A binder for the ribonuclease VapC faces a chemically mixed site, where nonpolar side chains lie among acidic and basic ones and strand backbones offer hydrogen bonds. It has to cover the nonpolar surface without stripping water from polar groups that then find no partner. All structures and effects on binding described here are computational predictions, not laboratory measurements.

The target sequence is: MAVPLLVTSHPQHVAISQWAMGRRLGLSGHALAETYSVLTRLPGDARVDPADAVTLIDENFPEPLQLSADAAGGAHREFARRGVAGGATYDGLVALAAHEHGAVLVTRDARAKATYDAIGVNTEVLAGA

The starting design, a 63-residue minibinder, is: SVKEEVIELLYELLGGLKGPEGAKLIEKVENASDEELEEIREMLEDVLPKVDIIVVRKKNSSN

Here is the predicted structure of the unmutated complex.
Amino acid sequence: MAVPLLVTSHPQHVAISQWAMGRRLGLSGHALAETYSVLTRLPGDARVDPADAVTLIDENFPEPLQLSADAAGGAHREFARRGVAGGATYDGLVALAAHEHGAVLVTRDARAKATYDAIGVNTEVLAGA
Amino acid sequence: SVKEEVIELLYELLGGLKGPEGAKLIEKVENASDEELEEIREMLEDVLPKVDIIVVRKKNSSN
């Protein structure tokens, strides 16, 4: 049973859910850890048990899109070379991972576009954000 | 509403919230207090810039 059935009243929810259907999605290695951390730290009854968080993440992000050890070890040098600094380095890590795997990076955040362009990753901006 | 914002952030975080665990999470959020919803929103807003989704485009293989 797909969660998208709960969001038919909001065009953005429908668009994201329909866009996601039939596509193979993934997260970079650090993004997997960040997503797991936030799900298991939610307050009250919203907190997701560790085993359930693993299930949730693996069902939604089946592609293993980890940056290689060599690229990860040199990311700070690549960021400096390309002019990526400060908080943009998180966008840079995602961009490097996508670029290394020849994948398309999808974002609703126009602010990150400059970073993605600097890294040279193929980017799709999801409309309706 | 804060509740609607939290639900939207969850969909963005998890690429559409597939499966029964996503439905459970939405239900839990729908039953959360206003104070909890504000905290959840802040936490999701802090994490989302770090976790943009990557799409692997399938190629037709000719070999």
């Amino acid at each position: 049973m797909a969660v998208p059935l709960l969001v038919t009243s909001h065009p953005q929810h429908v668009a994201i859910s329909q866009w996601a259907m039939g596509r193979r999605l993934g997260l970079s290695g650090h993004a997997l850890a960040e997503t797991y951390s936030v799900l298991t730290r939610l307050p009250g009854d919203a907190r997701v048990d560790p085993a359930d968080a693993v299930t949730l993440i693996d069902e939604n992000f089946p592609e293993p899109l980890q940056l290689s050890a060599d690229a990860a070890g040199g990311a700070h040098r690549e960021f400096a070379r390309r002019g990526v600094a400060g908080g943009a380095t998180y966008d840079g890590l995602v961009a490097l991972a996508a670029h290394e795997h020849g994948a398309v990076l999808v974002t609703r955040d126009a602010r990150a576009k400059a970073t993605y362009d600097a890294i040279g990753v193929n980017t799709e901006v999801l409309a309706g954000a | 509403s804060v509740k609607e914002e939290v639900i939207e952030l969850l969909y963005e975080l998890l690429g559409g919230l597939k499966g029964p665990e996503g439905a459970k999470l939405i239900e839990k959020v729908e039953n959360a207090s206003d104070e909890e919803l504000e905290e959840i929103r802040e936490m999701l807003e802090d994490v989302l810039p770090k976790v943009d989704i990557i799409v692997v485009r399938k190629k037709n293989s000719s070999n």

The binder lays three helices against the target, while its strand pairs with the backbone of target Arg24 and Gly26 on one side and Val104 and Val106 on the other. Each design mutates the best binder so far, called the reference, and is compared with it.

The first design changes glutamate 36 to serine and lysine 50 to arginine, both in the third helix. Glu36 rests on target Pro43, while Lys50 meets target Tyr90 and makes a backbone hydrogen bond to His30. Predicted affinity rises, and this becomes the reference. Ser36 only grazes the proline, whereas Arg50 keeps the lysine's contacts and adds a salt bridge to target Glu34. That bridge is a plausible cause, although the mutations are not tested separately.

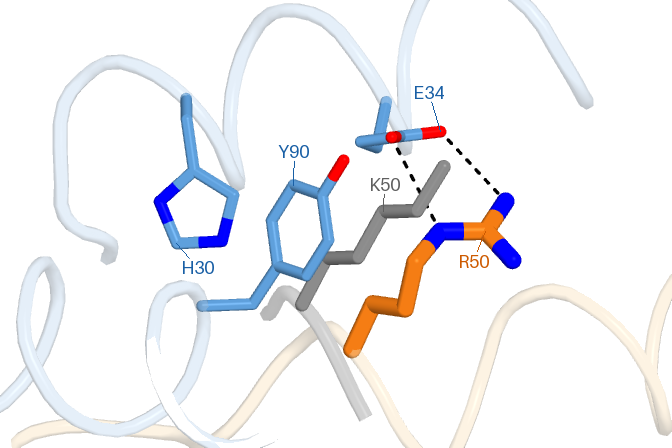
Lysine 50 to arginine beside target His30, Glu34 and Tyr90, with the old side chain gray, the new one orange and target residues blue. In every panel, a dashed line is a polar contact in that particular model; the text counts only contacts that most of the models share.

Serine 36 to aspartate, beside target Pro43, is next paired with isoleucine 53 to methionine, where the strand meets target Leu25 and Phe61. Predicted affinity is essentially unchanged, and the reference stays. Asp36 restores the proline contact, and Met53 lies against target Phe61 and Val106, apparently exchanging one adequate nonpolar fit for another.

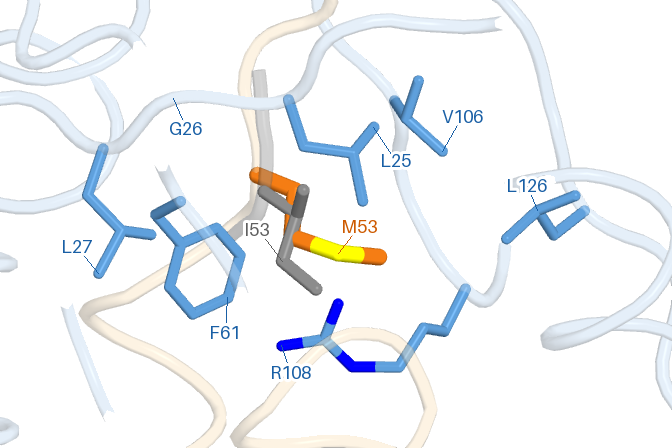
Isoleucine 53 to methionine, with target Leu25, Phe61 and Val106.

Leucine 13 to threonine alters a first-helix contact with target Thr35, and arginine 50 to glutamine replaces the partner of target Glu34. The design comes out behind in the prediction. Thr13 only skims target Thr35 and Phe61, while Gln50 loses both the salt bridge and the bond to target His30. Either loosened position could be responsible.

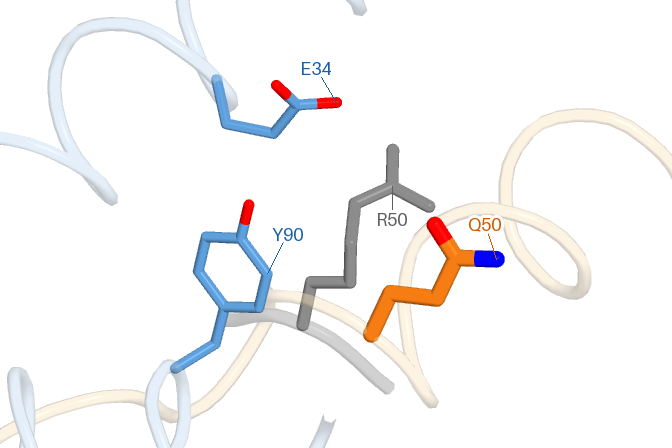
Arginine 50 to glutamine, with target Glu34 and Tyr90.

Another design combines glutamate 8 to aspartate with leucine 25 to glutamine. Glu8, in the first helix, has no stable partner; Leu25, in the second, lightly touches a nonpolar patch including target Leu39, Leu42 and Val48. The modelled interaction gets weaker, even though Asp8 hydrogen-bonds to target His13 and Gln25 to the backbone of target Ala46. The new bonds may not repay the cost of placing an amide in nonpolar surroundings.

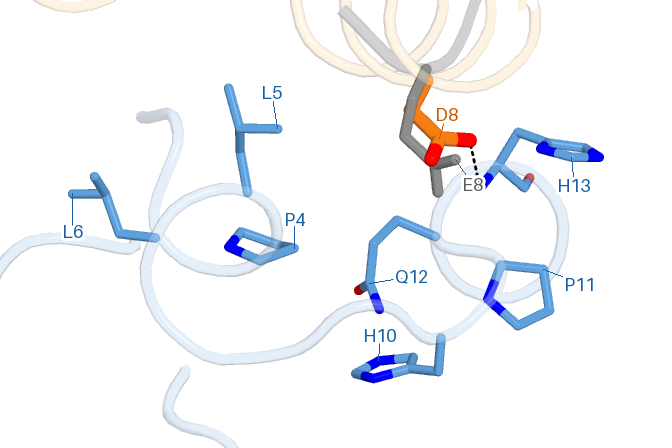
Glutamate 8 to aspartate, with target His10, Gln12 and His13.

Glutamate 5 to phenylalanine, at a first-helix position clear of the target, accompanies isoleucine 54 to serine. Ile54 bonds to the backbone of target Gly26 and nestles among side chains including Leu65, Val94 and Ala98. Predicted affinity falls. Phe5 finds no partner, and Ser54 loses the backbone bond and makes only glancing contacts, suggesting that nonpolar bulk here holds the strand in place.

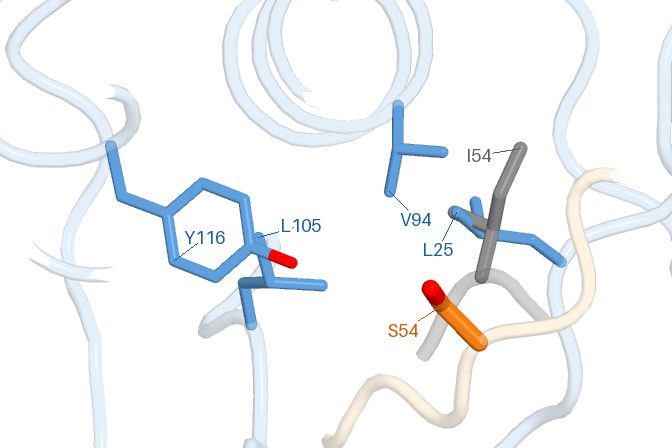
Isoleucine 54 to serine, with the old binder overlaid on the new pose near target Leu25, Val94, Leu105 and Tyr116.

The next mutations are aspartate 52 to proline and valine 55 to alanine. Asp52, in the loop before the strand, hydrogen-bonds to target Tyr116 but lies near the like charge of Asp91; Val55 touches target Trp19, Arg23 and Val106. This design is predicted to bind better, and both mutations are carried forward. Pro52 sits against target Val94 and Leu105, while Ala55 retains contact with target Trp19 and the backbone bond to Val104. Trading charge repulsion for nonpolar contact may explain the gain, though the alanine could also contribute.

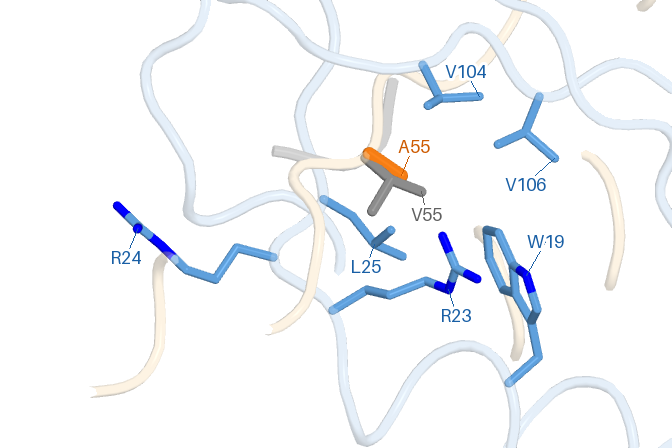
Valine 55 to alanine, with target Trp19, Arg23, Val104 and Val106.

On this reference, lysine 28 to asparagine is combined with valine 47 to tyrosine. Lys28, in the second helix, touches target Ala46 and bonds to the backbone of Arg47; Val47, in the third, meets target Glu34 and Val38. Predicted affinity falls steeply. Asn28 bonds to the backbone of target Asp45 instead, and Tyr47 to target Arg41. Binder Met43 parts from target Val38, and binder Arg50 loses its bond to target His30. The shortened side chain and the bulky ring could each disturb the seating of the helices.

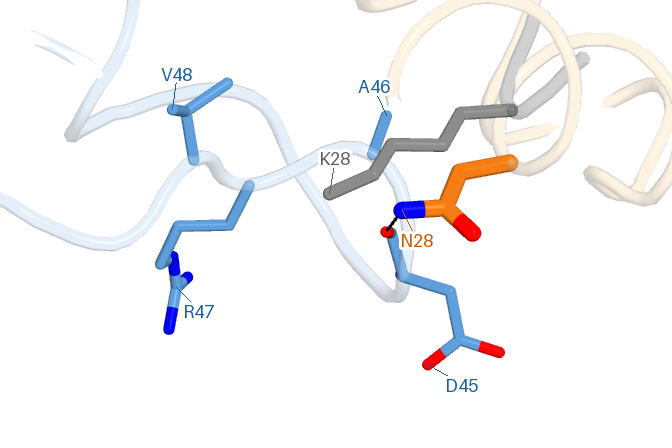
Lysine 28 to asparagine, with target Asp45, Ala46, Arg47 and Val48.

Glutamate 12 to glutamine neutralizes the first helix's salt-bridge partner for target Arg108, while isoleucine 53 to valine trims the side chain facing target Leu25 and Phe61. The pair is predicted to bind worse. Gln12 still hydrogen-bonds to the arginine, and Val53 keeps the isoleucine's partners, so the cost may lie in the lost charge, a looser nonpolar fit, or both.

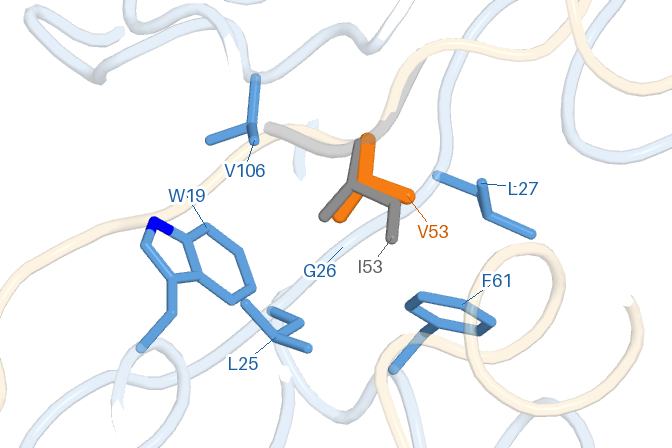
Isoleucine 53 to valine, with target Trp19, Leu25, Phe61 and Val106.

Lysine 28 to phenylalanine, made alone, replaces the side chain that reaches target Ala46 and the Arg47 backbone. The modelled interaction gets much weaker. The ring lies against target Asp45 and Ala46 but cannot donate the hydrogen bond, and binder Met43 again leaves target Val38. Taken with the asparagine result, this suggests that the target loop suits a long, positively charged donor.

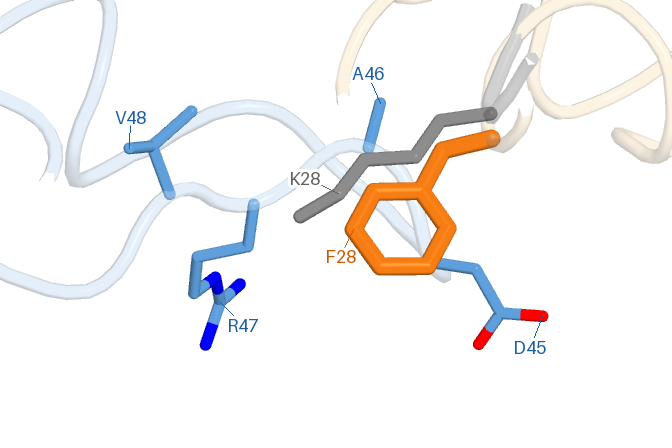
Lysine 28 to phenylalanine, with target Asp45, Ala46, Arg47 and Val48.

Isoleucine 7 to tryptophan and leucine 44 to isoleucine follow, in the first and third helices. Ile7 has no lasting target contact, and Leu44 just brushes target Val38. The design comes out level in the prediction and is not kept. Trp7 reaches target Val7 while Ile44 loses touch, and these peripheral changes seem either to cancel or to matter little.

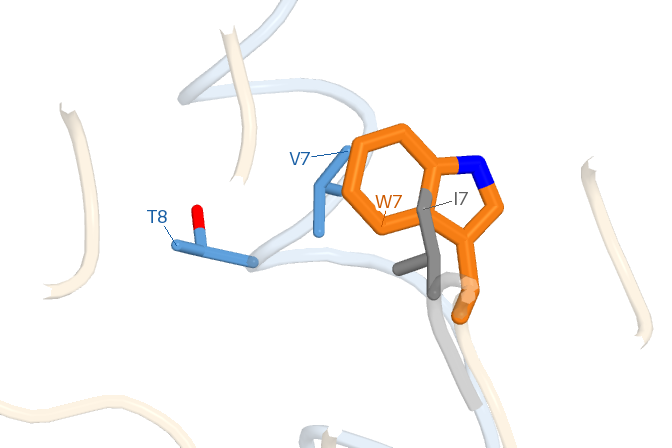
Isoleucine 7 to tryptophan, with target Val7 and Thr8.

In the third helix, methionine 43 to glutamate joins arginine 50 to isoleucine. Met43 covers target Val38, Arg41 and Leu42, and Arg50 pairs with target Glu34. Predicted affinity decreases sharply. Glu43 forms a salt bridge with target Arg41 but gives up the nonpolar contacts; Ile50 keeps the backbone bond to target His30 but offers the glutamate no countercharge. The new ion pair apparently cannot offset these combined losses.

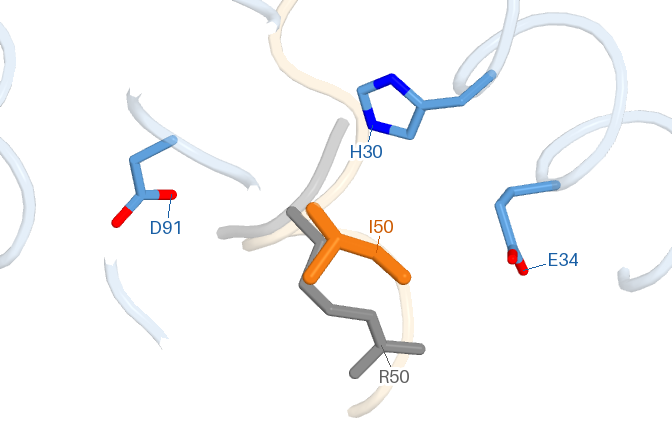
Arginine 50 to isoleucine, with target His30, Glu34 and Asp91.

Arginine 50 to asparagine is then combined with isoleucine 53 to valine, changing the residues that engage target Glu34 and the Leu25–Phe61 patch, respectively. This design comes out far behind in the prediction. Val53 again keeps its partners, but Asn50 loses the salt bridge and backbone bond, and binder Met43 slips off target Val38. The contacts point toward position 50, without clearing the valine.

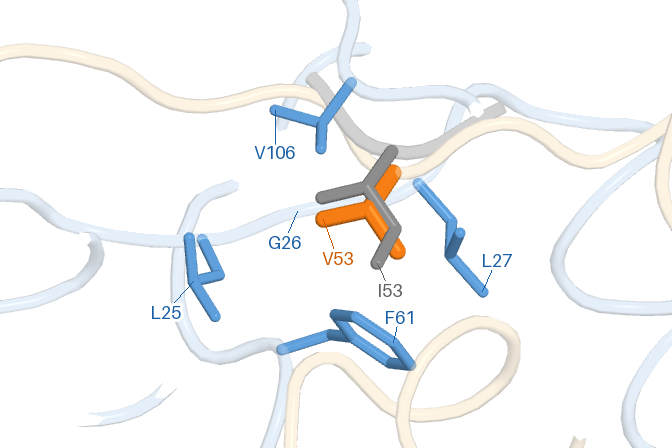
Isoleucine 53 to valine, with target Leu25, Leu27, Phe61 and Val106.

Glutamate 12 to aspartate shortens the partner of target Arg108, and leucine 17 to valine shortens a loop residue that skims target His13 and Asn60. Predicted affinity holds about steady, so the reference stands. Asp12 preserves the salt bridge and Val17 remains marginal, suggesting that charge matters more than length at position 12. Binder Lys28 loses its bond to target Arg47 without evident net cost, so that bond alone may not explain the lysine's value.

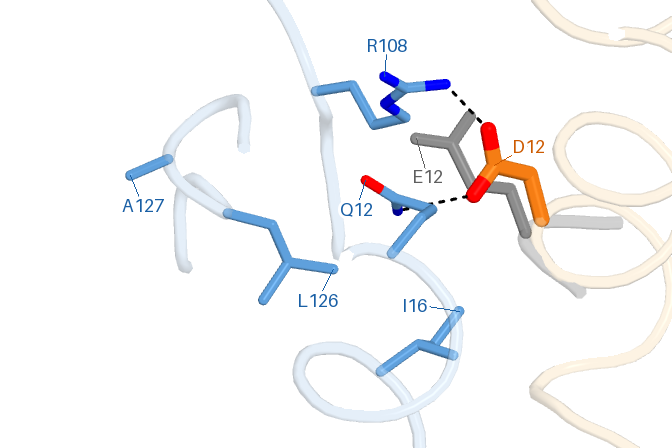
Glutamate 12 to aspartate, with target Ile16, Arg108 and Leu126.

Glycine 22 to isoleucine adds a side chain where the second helix scarcely reaches target Leu56. Predicted affinity decreases. Ile22 makes fuller contact with that leucine, but binder Glu21 stops resting on target Asp52, and binder Met43 on target Val38. A branched side chain may act as a wedge here, shifting the helices.

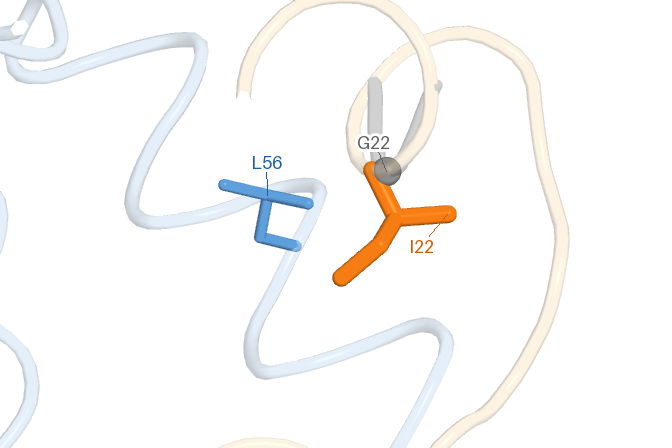
Glycine 22 to isoleucine, with target Leu56.

Leucine 14 to phenylalanine enlarges a first-helix residue that, in the reference, lightly touches target Leu56, Asn60 and Phe61. The modelled interaction gets stronger, and this design becomes the reference. Phe14 settles against those residues and target Leu39, although binder Leu13 leaves target Thr35. The gain belongs to this lone mutation, probably because the ring fills a largely nonpolar hollow that leucine leaves partly empty.

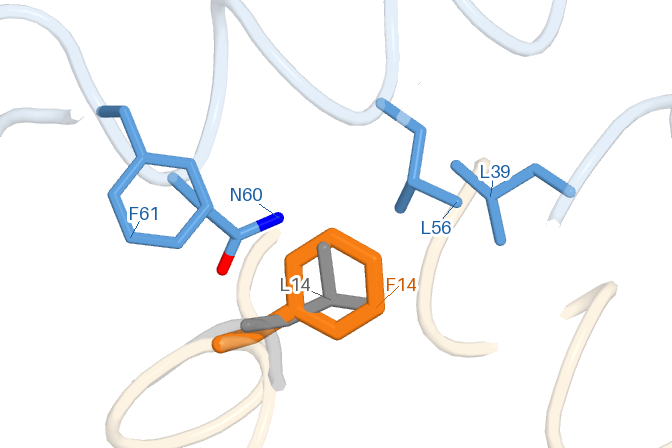
Leucine 14 to phenylalanine, with target Leu39, Leu56, Asn60 and Phe61.

Valine 56 to threonine places a hydroxyl on a strand residue that touches target Leu65 and Ala103 and bonds to the Arg24 backbone. The design is predicted to bind about equally well and is not adopted. Thr56 keeps these contacts, presumably because it shares valine's branched shape.

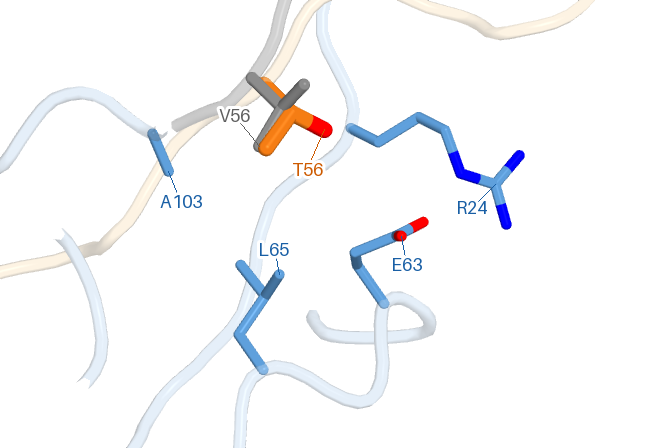
Valine 56 to threonine, with target Arg24, Glu63, Leu65 and Ala103.

Glutamate 4 to aspartate, at an unpartnered first-helix position, comes with isoleucine 53 to methionine, facing target Leu25 and Phe61. The modelled interaction is about as strong as before, leaving the reference in place. Asp4 reaches target His10, and Met53 exchanges target Leu25 for Trp19 and Val106 in what looks like an even trade.

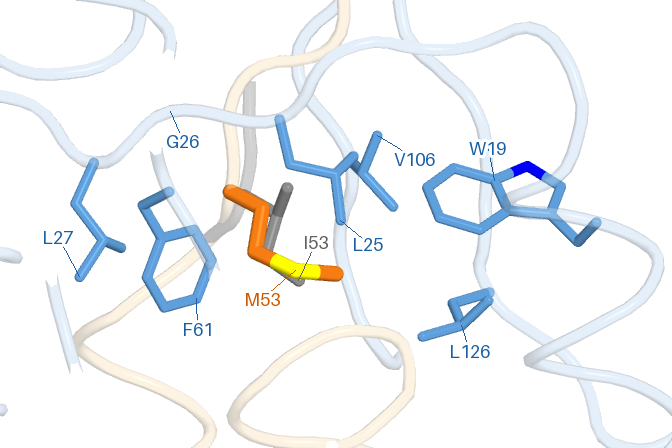
Isoleucine 53 to methionine, with target Trp19, Leu25, Phe61 and Val106.

Isoleucine 53 to methionine, at that same patch, is also paired with arginine 57 to histidine, which replaces a positive strand residue near target Arg23. Predicted affinity barely moves, and neither mutation is retained. Met53 again meets target Trp19, Phe61 and Val106, and His57 leans on the arginine. Any relief of repulsion seems small or offset elsewhere.

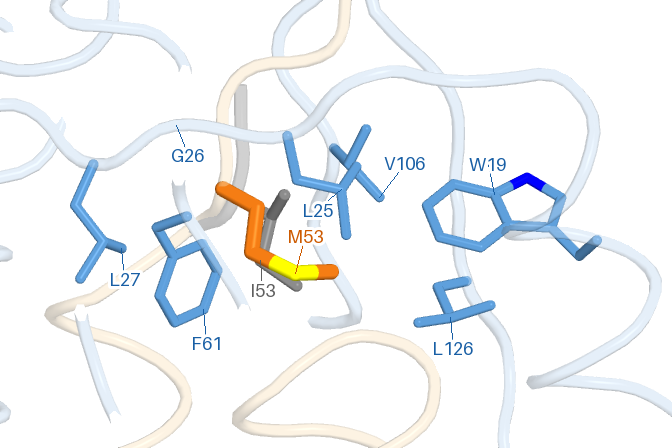
Isoleucine 53 to methionine, among target Trp19, Leu25, Phe61 and Val106.

Arginine 57 to histidine by itself isolates the change next to target Arg23. It too comes out level in the prediction, and the reference stays. His57 only brushes target Gly22 and Arg23, while binder Val56 loses contact with target Ala103. The like charges probably cost little, perhaps because water screens them at the strand's end.

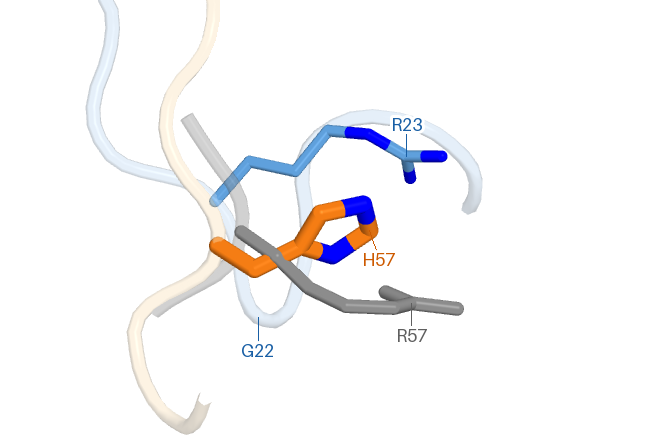
Arginine 57 to histidine, with target Gly22 and Arg23.

The best design therefore carries leucine 14 to phenylalanine, glutamate 36 to serine, lysine 50 to arginine, aspartate 52 to proline and valine 55 to alanine. It is predicted to bind far better than the starting design, with a confidently modelled interface.

Its sequence is: SVKEEVIELLYELFGGLKGPEGAKLIEKVENASDESLEEIREMLEDVLPRVPIIAVRKKNSSN

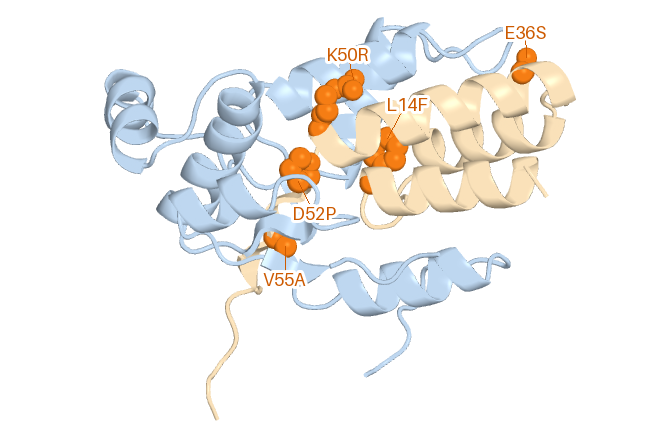
The whole final complex, with the target pale blue, the binder pale orange and side chains that differ from the start as orange spheres.

The predictions favor a binder whose strand pairs with the target's backbone while its helices supply well-fitted nonpolar groups and matched charges. In the helices, this means phenylalanine at 14 against target Leu39, Leu56 and Phe61, and lysine at 28 beside the target's Ala46 loop, both supported by single mutations. Paired mutations point less firmly to arginine at 50 for target Glu34, an acid at 12 for target Arg108, and methionine at 43 over target Val38, a contact repeatedly missing from designs predicted to bind worse. In and beside the strand, they favor proline at 52 together with alanine at 55, isoleucine or methionine at 53, and isoleucine at 54. Positions 56 and 57 tolerate threonine and histidine, respectively.

The predictions disfavor a bulky branched residue at binder position 22 and an aromatic ring at 28. With the caution that paired mutations require, they also disfavor removing the charge at 12 or 50, tyrosine at 47, valine at 53, and polar replacements at 13, 25, 43 or 54. An added hydrogen bond or salt bridge is no assurance of higher predicted affinity at this site, especially when established nonpolar contacts are lost along with it.